User: What surface does this antibody Fv cover on its target, a cupredoxin domain-containing protein from Burkholderiales?

Target: MKSLQRRRFIQQGIACATGALFAAAGSTALAAESATYALTIHDDKFEPETLQVPAGKRVKIAITNARKSPSEFESAELSREKIVPAGLTLDLWIGPLKPGKYAFFDDFNPAVKGWIEVTAKGQ

Starting design: VH: QVQLVQSGAEVKKPGASVKVSCKASGFTFTKGGTHWVRQAPGQRLEWMGWIIILTGVTIYDAKFQGRVTITRDTSASTAYMELSSLRSEDTAVYYCARLDKDTWEFTVWGQGTLVTVSS VL: DIVMTQSPDSLAVSLGERATINCKSSQSLYLGKFGKDLLAWYQQKPGQPPKLLIYWASTRFSGVPDRFSGSGSGTDFTLTISSLQAEDVAVYYCKQGYLGYTFGGGTKVEIK

A model of the two together, with the target as the first chain:
């Protein structure tokens, strides 16, 4: 008896959820961000050039230097300076931050710039 | 316990290729990269290149560009170095190693893999 | 490319005496924003991988005996073993980490 009602509940829930919603927009808005985010320093760019992170919590950025020489994550807006030697990944903690766009650059290669884009989780 | 364990010794003929494995344990494999360094008998250590484990991006020393391929399998916590078009002067011990974040130096090394290229 | 030159190629020193190894780079290894020279010293015994002794020119790695010291800056560096012990028989390499990684040619240290 319990298993039969559970089957009907699960089937009704699955059918309603899958039939009614496009996951693309809802999934993007409802997806939980991982606490760890990857950033790579290249000779000509940061990858990604704009890193998406959630507002209101501390996040960890794993910064890897793919160059053959030292580089740096530098941001006055984030009050962060992190020298990253060639061949290493180092952790950088940022936040909690308010929604907005926060610039950073490589002070060893100042034409190379990037952004942290902080978005509110709609709840 | 942090360690790198390499595949066993290899004997190759000129013109062949060799692929050496380097299995990591005791640390987060995807955090950082694996470097490859070789040493011919009685010679200095030569840095060959490295792979960023998370992204698969590779950086090679110019001496080995075009002959070396470094790869990884994150599910097996293993990095690989393949050297093609082998010559007798490629006879060496091949090491994998990882840089330490606190010293910026190689503090973790594999045991080495002897590759002998003989005509 | 940065060229690393060590001298001497080999060195024989009596037990308890000082051993001095020199390393020269073809360009400065000083990283001004960090305030350190990216120069390291490694010890290698036969059949073993290298072991780190000194990093940032003068900082001893954990567990390295006090008789090992590094000095110098810019392009000229020295490893000193103040009182040579039997277990110090090895080949010693300097290594730059400023642009890629280049090891010196090595210095073999022997007793007598």
């Amino acid at each position: 008896m319990k298993s039969l009602q559970r089957r009907r509940f699960i089937q009704q829930g699955i059918a309603c959820a899958t039939g009614a919603l496009f996951a693309a927009a809802g999934s993007t808005a409802l997806a939980a961000e991982s606490a760890t985010y990857a950033l790579t320093i290249h000779d000509d760019k940061f990858e990604p050039e704009t890193l998406q992170v959630p507002a209101g919590k501390r996040v960890k950025i794993a910064i890897t230097n793919a160059r053959k020489s030292p580089s740096e994550f530098e941001s006055a807006e984030l009050s962060r300076e992190k020298i990253v030697p060639a061949g290493l990944t180092l952790d950088l903690w940022i936040g909690p931050l308010k929604p907005g766009k926060y610039a950073f650059f490589d002070d060893f290669n100042p034409a190379v710039k990037g952004w942290i884009e902080v978005t509110a989780k709609g709840q | 316990q942090v360690q790198l364990v390499q595949s066993g010794a290899e004997v190759k003929k000129p013109g062949a290729s060799v692929k050496v494995s380097c299995k990591a344990s005791g640390f987060t494999f995807t955090k950082g990269g694996t470097h490859w360094v070789r040493q011919a008998p009685g010679q200095r250590l030569e840095w060959m290149g490295w792979i960023i484990i998370l992204t698969g991006v590779t950086i090679y020393d110019a001496k080995f560009q075009g002959r070396v391929t470094i790869t990884r399998d994150t599910s097996a916590s293993t990095a690989y170095m393949e050297l093609s078009s082998l010559r007798s002067e490629d006879t060496a011990v091949y090491y994998c190693a990882r840089l330490d974040k606190d010293t910026w130096e190689f503090t973790v090394w594999g045991q080495g893999t002897l590759v002998t290229v003989s005509s | 490319d940065i060229v690393m030159t060590q001298s001497p190629d080999s060195l024989a020193v009596s037990l308890g005496e000082r051993a001095t190894i020199n390393c020269k780079s073809s360009q400065s290894l000083y990283l001004g924003k960090f305030g350190k020279d990216l120069l390291a010293w490694y010890q290698q015994k036969p059949g073993q991988p290298p072991k780190l002794l000194i990093y940032w020119a003068s900082t001893r790695f954990s567990g390295v005996p006090d008789r090992f010291s590094g000095s110098g800056s810019g392009t000229d560096f020295t490893l000193t073993i103040s009182s040579l012990q039997a277990e110090d028989v090895a080949v010693y390499y300097c290594k730059q980490g400023y642009l890629g990684y280049t090891f010196g040619g090595g210095t073999k240290v022997e007793i007598k």

Advisor: The heavy chain covers strands around target Thr64 and Gly87, while the light chain reaches loops bearing target Lys68, Pro70, Asp107 and Phe108. Structures and binding changes alike are computed predictions, not measurements. Numbering is sequential along each chain; binder residues are marked heavy or light, and unmarked residues are the target's.

User: The first round is heavy K101E + light Y101V. Heavy Lys101 grazes Leu88 and Leu90, and light Tyr101 hydrogen-bonds to the Ala86 backbone. What happens?

Advisor: The pair scores above the start and is carried forward. Heavy Glu101 rests against Leu90, which may outweigh its nearness to the negative Asp91 and the lost hydrogen bond, though neither replacement is tested alone.

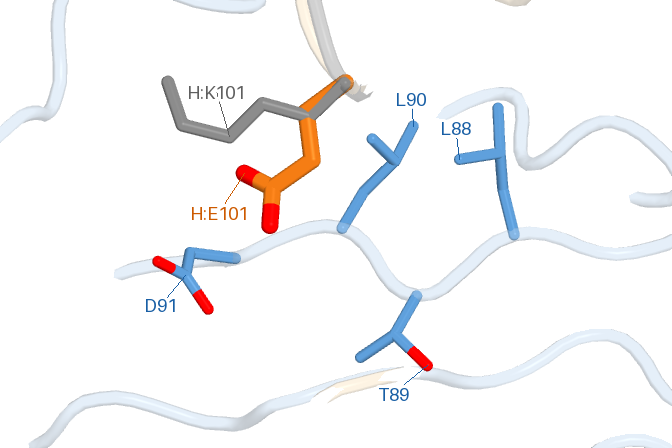
Heavy K101E near Leu90 and Asp91, with the old side chain overlaid in gray, the new one orange and target residues blue. These views use one predicted model apiece and draw its polar contacts as dashes; the text goes by what most predictions agree on, which may be fewer bonds.

User: What about heavy L99V + heavy D102L + light Y98F? Heavy Leu99 covers Gly87 and Leu88, heavy Asp102 has no lasting contact, and light Tyr98 skims Lys68 through Pro70.

Advisor: Predicted binding is weaker than for the best design so far. Heavy Val99 and heavy His35 both lose Gly87, and heavy Tyr60 loses its backbone bond to Lys68. Valine may be too short to keep this region seated.

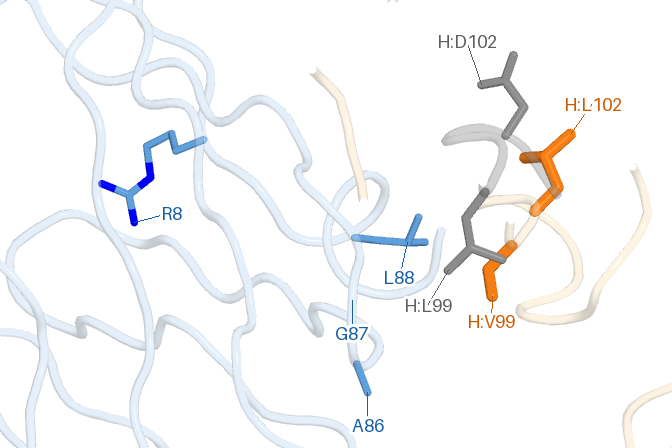
Heavy L99V + heavy D102L, with Gly87 and Leu88.

User: And light L31M + light F34Y? Light Leu31 lies against Pro70 and Phe108, and light Phe34 against Ile83.

Advisor: They are expected to hurt. The same contacts persist, leaving the decline unexplained.

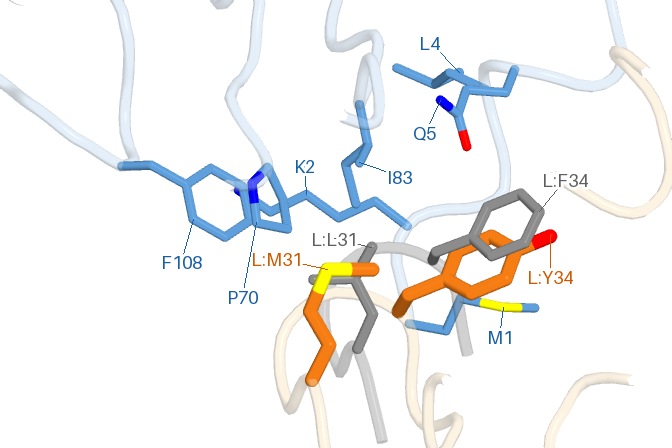
Light L31M + light F34Y, with Pro70, Ile83 and Phe108.

User: Next is heavy W50Y + heavy E101H + light K33M. Heavy Trp50 covers Thr64 and Gly87, heavy Glu101 meets Leu90, and light Lys33 forms salt bridges with Glu72 and Asp107.

Advisor: This scores far below the best design so far. Heavy Tyr50 bonds to the target backbone but loses Thr64, and heavy His35 and heavy Leu99 no longer press against Gly87. Neutral light Met33 cannot form salt bridges. Both looser packing and lost charge pairing could contribute.

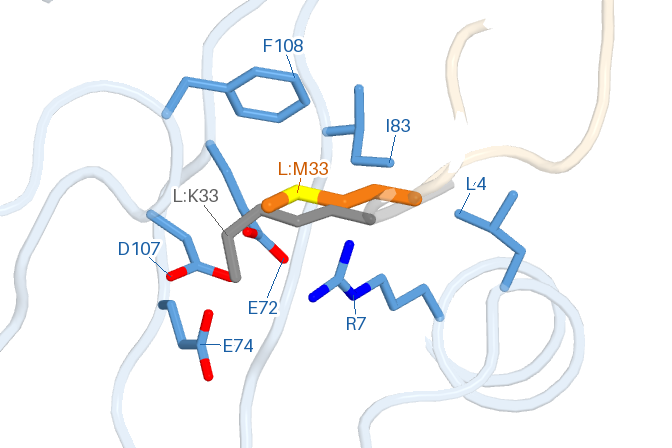
Light K33M, with Glu72, Asp107 and Phe108.

User: How does heavy L54V + light L99N fare? Heavy Leu54 brushes Ala38, and light Leu99 leans on Lys68.

Advisor: Predicted binding is about unchanged, so neither is kept. Heavy Val54 still brushes Ala38, and light Asn99 only grazes Lys68 and Ser69, suggesting that these leucines contribute little.

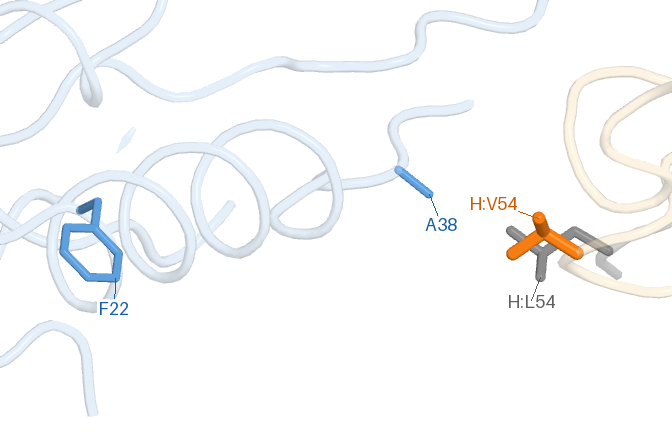
Heavy L54V, with Phe22 and Ala38.

User: Consider heavy W50L + heavy L99T + light F34K. Both heavy residues touch Gly87, with Thr64 and Leu88 alongside, while light Phe34 meets Ile83.

Advisor: The combination is expected to reduce affinity. The binder shifts, heavy Leu50 loses Thr64, and heavy Thr99 and heavy His35 lose Gly87. Light Lys34 hardly reaches Ile83. An added salt bridge from light Lys33 to Glu81 apparently cannot offset the thinner hydrophobic cover.

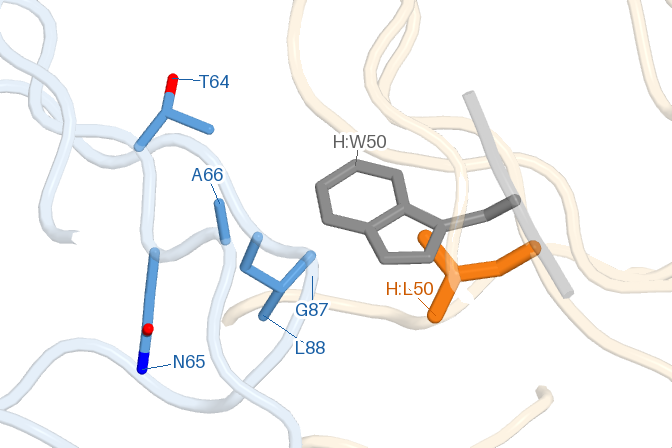
Heavy W50L, with Thr64 and Gly87.

User: What of heavy T30A + heavy W50H + heavy L54M? Heavy Thr30 has no stable partner, heavy Trp50 spans Thr64 and Gly87, and heavy Leu54 skims Ala38.

Advisor: Predicted binding is much weaker. Heavy Met54 gains Ala62 and Thr89, but heavy His50 misses Thr64, and heavy His35 and heavy Leu99 release Gly87. Every smaller residue at heavy 50 accompanies similar losses, so tryptophan's broad ring probably supports this patch.

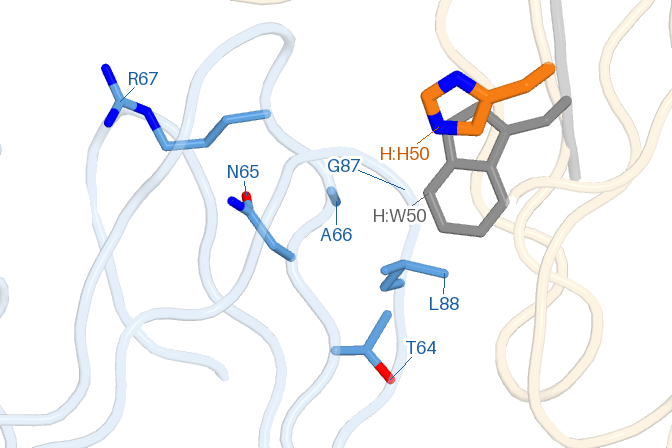
Heavy W50H, with Thr64 and Gly87.

User: And heavy L99F + heavy E101R + heavy W104V? Heavy Leu99 contacts Gly87 and Leu88, heavy Glu101 meets Leu90, and heavy Trp104 covers Pro85 and Leu88.

Advisor: A large loss of affinity is expected. The binder cannot be placed reliably, so its new contacts are unknown. Changing size and charge together may spoil the fit of CDR-H3.

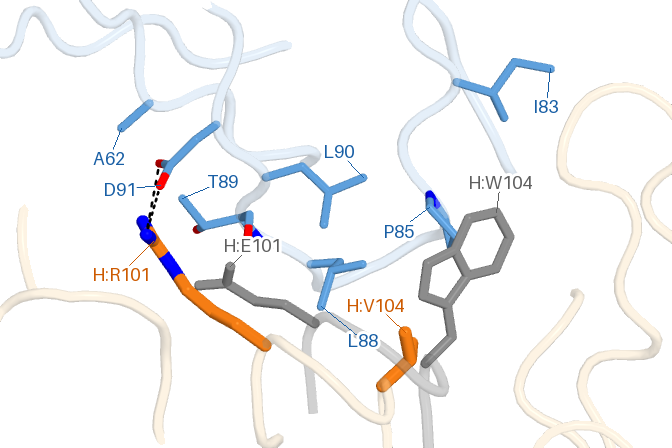
Heavy E101R + heavy W104V, with Pro85, Leu88 and Leu90.

User: Now take heavy K31Y + heavy G32Q + light V101M. Heavy Lys31 pairs with Asp91 but sits near the positive Lys60, heavy Gly32 grazes Thr89, and light Val101 lacks a partner.

Advisor: These are expected to enhance affinity and join the best design so far. In a shifted pose, heavy Tyr31 lies on Thr36 and Ala62 and hydrogen-bonds to Lys60. Heavy Gln32 fits against Leu88 and Thr89, bonding to the latter's backbone, while light Met101 brushes Ala86. Wider strand coverage and less repulsion plausibly repay the lost salt bridge.

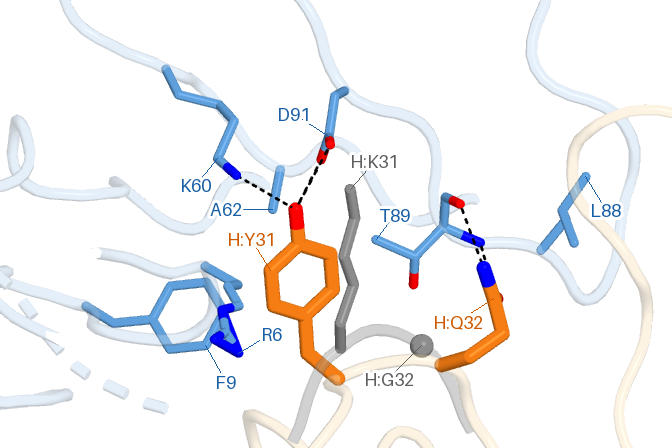
Heavy K31Y + heavy G32Q, with Lys60, Ala62 and Thr89, the old binder overlaid on the new pose.

User: What follows from heavy D100P + light L99F? Heavy Asp100 just reaches Leu88, and light Leu99 rests on Lys68.

Advisor: The variant scores below the best design so far. Light Phe99 adds Ser69, but the binder moves: heavy Gln32 loses packing against Thr89, heavy Leu99 loses Gly87, and light Lys33 loses Glu72. Proline's constrained backbone may distort CDR-H3.

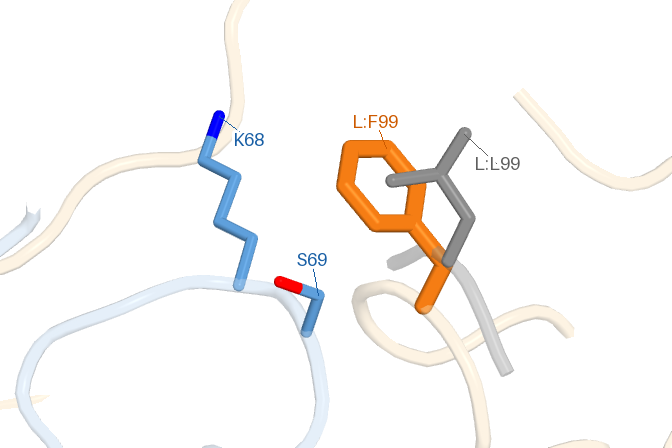
Light L99F, with Lys68 and Ser69.

User: How about heavy T30Q + heavy Y31R + heavy W104V? Heavy Thr30 is unengaged, heavy Tyr31 meets Thr36, Ala62 and Lys60, and heavy Trp104 covers Pro85 and Leu88.

Advisor: Together they are expected to hurt. The pose shifts, and heavy Arg31 trades the ring's contacts for a salt bridge to Asp91. Heavy Val104 keeps both partners but offers less surface, so losing either aromatic ring could be responsible.

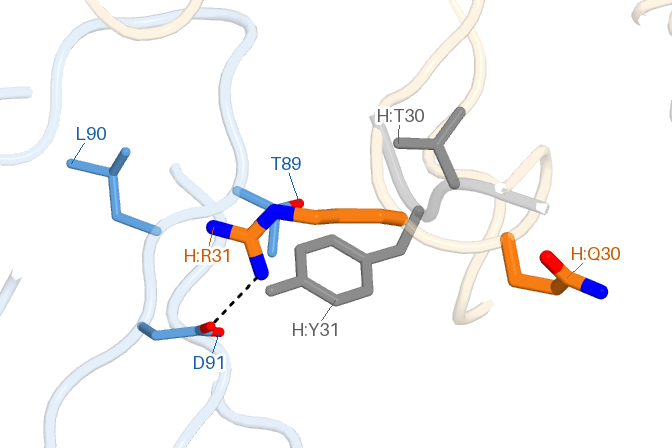
Heavy Y31R + heavy T30Q, with Thr89 and Asp91, the old binder overlaid on the new pose.

User: And heavy Q32M + heavy D100P + light L99P? Heavy Gln32 bonds to the Thr89 backbone, heavy Asp100 skims Leu88, and light Leu99 touches Lys68.

Advisor: Predicted binding is far weaker, with no dependable structure to inspect. Methionine lacks glutamine's hydrogen-bonding amide, and two prolines could reshape their loops, but these are only possible causes.

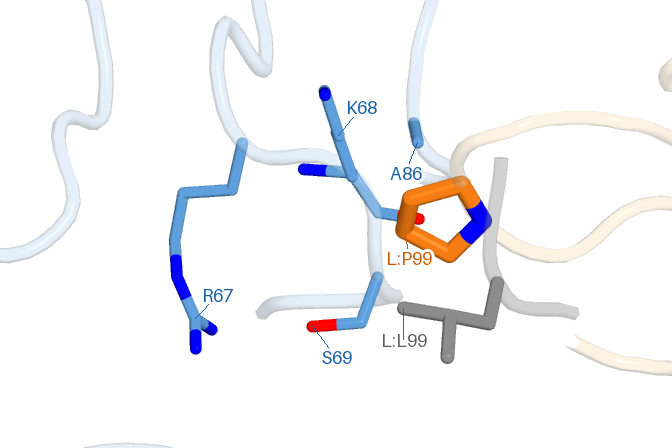
Light L99P overlaid on the earlier pose, with Lys68 and Ser69.

User: This round has heavy I59V + light F34Y. Heavy Ile59 contacts Ala66 and Lys68, and light Phe34 contacts Ile83. How does it compare?

Advisor: It scores about level and is not adopted. Both residues keep their partners despite a shift in pose, as suits such similar side chains.

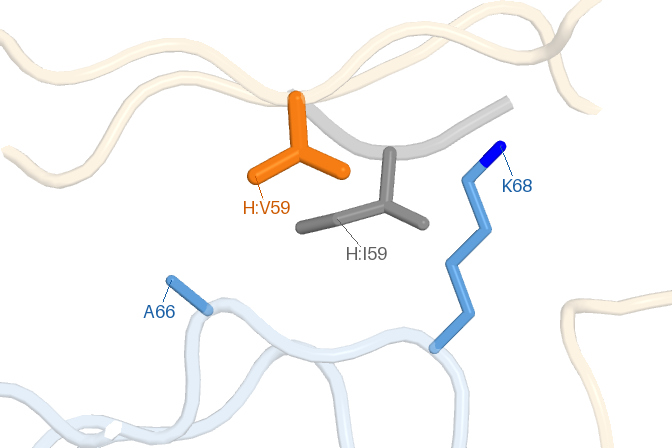
Heavy I59V, with Ala66 and Lys68.

User: What about heavy F29L + heavy Y31F? Heavy Phe29 has no regular contact, while heavy Tyr31 covers Thr36 and Ala62 and bonds to Lys60.

Advisor: Expected affinity stays much the same, and neither is retained. With the binder repositioned, heavy Leu29 grazes Gln11, and heavy Phe31 meets Gly13 and Thr36 while its backbone bonds to Thr89. The ring may matter more than the hydroxyl.

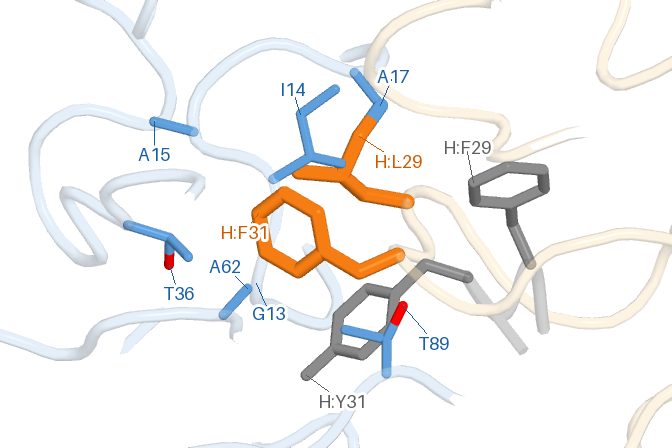
Heavy Y31F + heavy F29L, with Gly13, Thr36 and Thr89.

User: Consider heavy T30L + heavy I59N + light L38R. Heavy Thr30 is unengaged, heavy Ile59 lies against Ala66 and Lys68, and light Leu38 brushes Pro70.

Advisor: This is expected to reduce affinity sharply. The pose changes: heavy Leu30 reaches Leu21, heavy Asn59 bonds to the Ala66 backbone, light Arg38 skims Pro85, and heavy Tyr31 loses its Lys60 bond. With several contacts gained, the drop is hard to explain, though placing polar groups beside nonpolar surface may be costly.

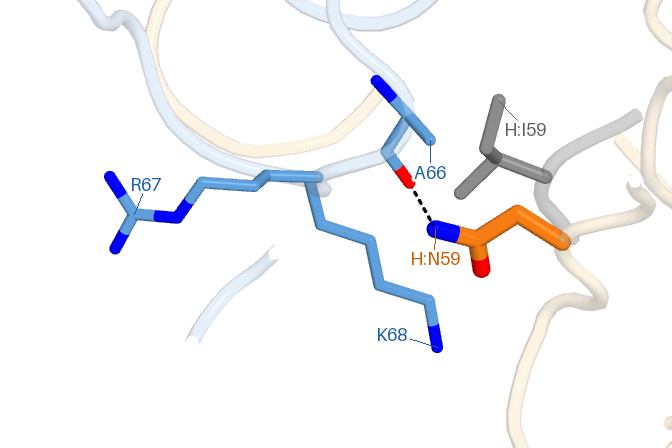
Heavy I59N, with Ala66 and Lys68.

User: And heavy T58P + light G97S, where neither original residue holds a target contact?

Advisor: Predicted binding is stronger, and both are carried forward. Neither new residue engages the target, while heavy Ile59 loses Lys68 and light Lys33 loses Glu72. Contacts do not explain the gain; an effect on loop shape is conceivable.

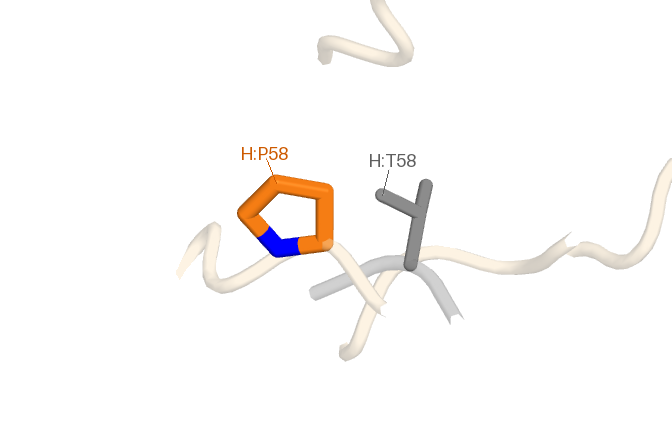
Heavy T58P, with no target residue near enough to draw.

User: What does heavy D102S + light L99F do? Heavy Asp102 has no stable partner, and light Leu99 leans on Lys68.

Advisor: It is expected neither to help nor to hurt appreciably, and is set aside. Light Phe99 keeps Lys68, and heavy Tyr31 gains packing against Asp91 as the pose shifts. This tolerance hints that heavy D100P drives the decline when paired with light L99F.

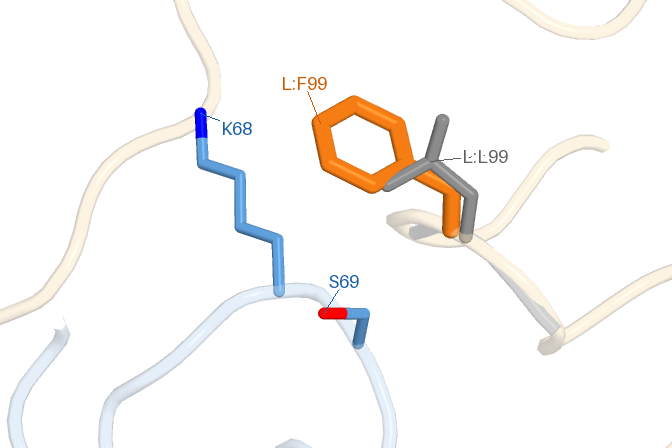
Light L99F, with Lys68 and Ser69.

User: Which design is best overall?

Advisor: The one carrying heavy K31Y + G32Q + T58P + K101E and light G97S + Y101M, which scores far above the start and has a confidently predicted interface.

Final design: VH: QVQLVQSGAEVKKPGASVKVSCKASGFTFTYQGTHWVRQAPGQRLEWMGWIIILTGVPIYDAKFQGRVTITRDTSASTAYMELSSLRSEDTAVYYCARLDEDTWEFTVWGQGTLVTVSS VL: DIVMTQSPDSLAVSLGERATINCKSSQSLYLGKFGKDLLAWYQQKPGQPPKLLIYWASTRFSGVPDRFSGSGSGTDFTLTISSLQAEDVAVYYCKQSYLGMTFGGGTKVEIK

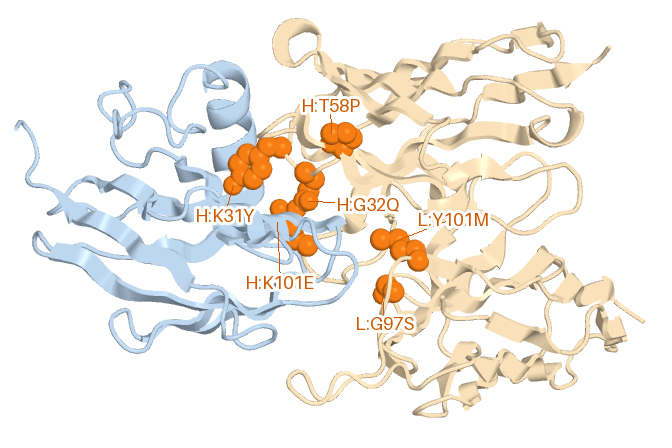
The whole final complex, with the target pale blue, the binder pale orange and side chains that differ from the start as orange spheres.

User: So what does this target want from a binder?

Advisor: The predictions favor close cover of Thr64, Pro85, Gly87 and Leu88: large rings at heavy Trp50 and heavy Trp104, a leucine at heavy 99, and heavy His35 bonding to the Gly87 backbone. Alongside, they favor an aromatic ring at heavy 31, a glutamine at heavy 32 for the Thr89 backbone, and heavy Glu101 against Leu90.

Elsewhere, the favored design keeps nonpolar heavy Ile59 on Ala66, light Leu31 on Pro70 and Phe108, a ring at light 34 on Ile83, and positive light Lys33 beside Asp107.

The predictions disfavor combinations that shrink heavy 50, 99 or 104, put proline at heavy 100, neutralize light Lys33, or make heavy 59 and light 38 polar. Because the replacements always come in groups, each position's preference remains an inference.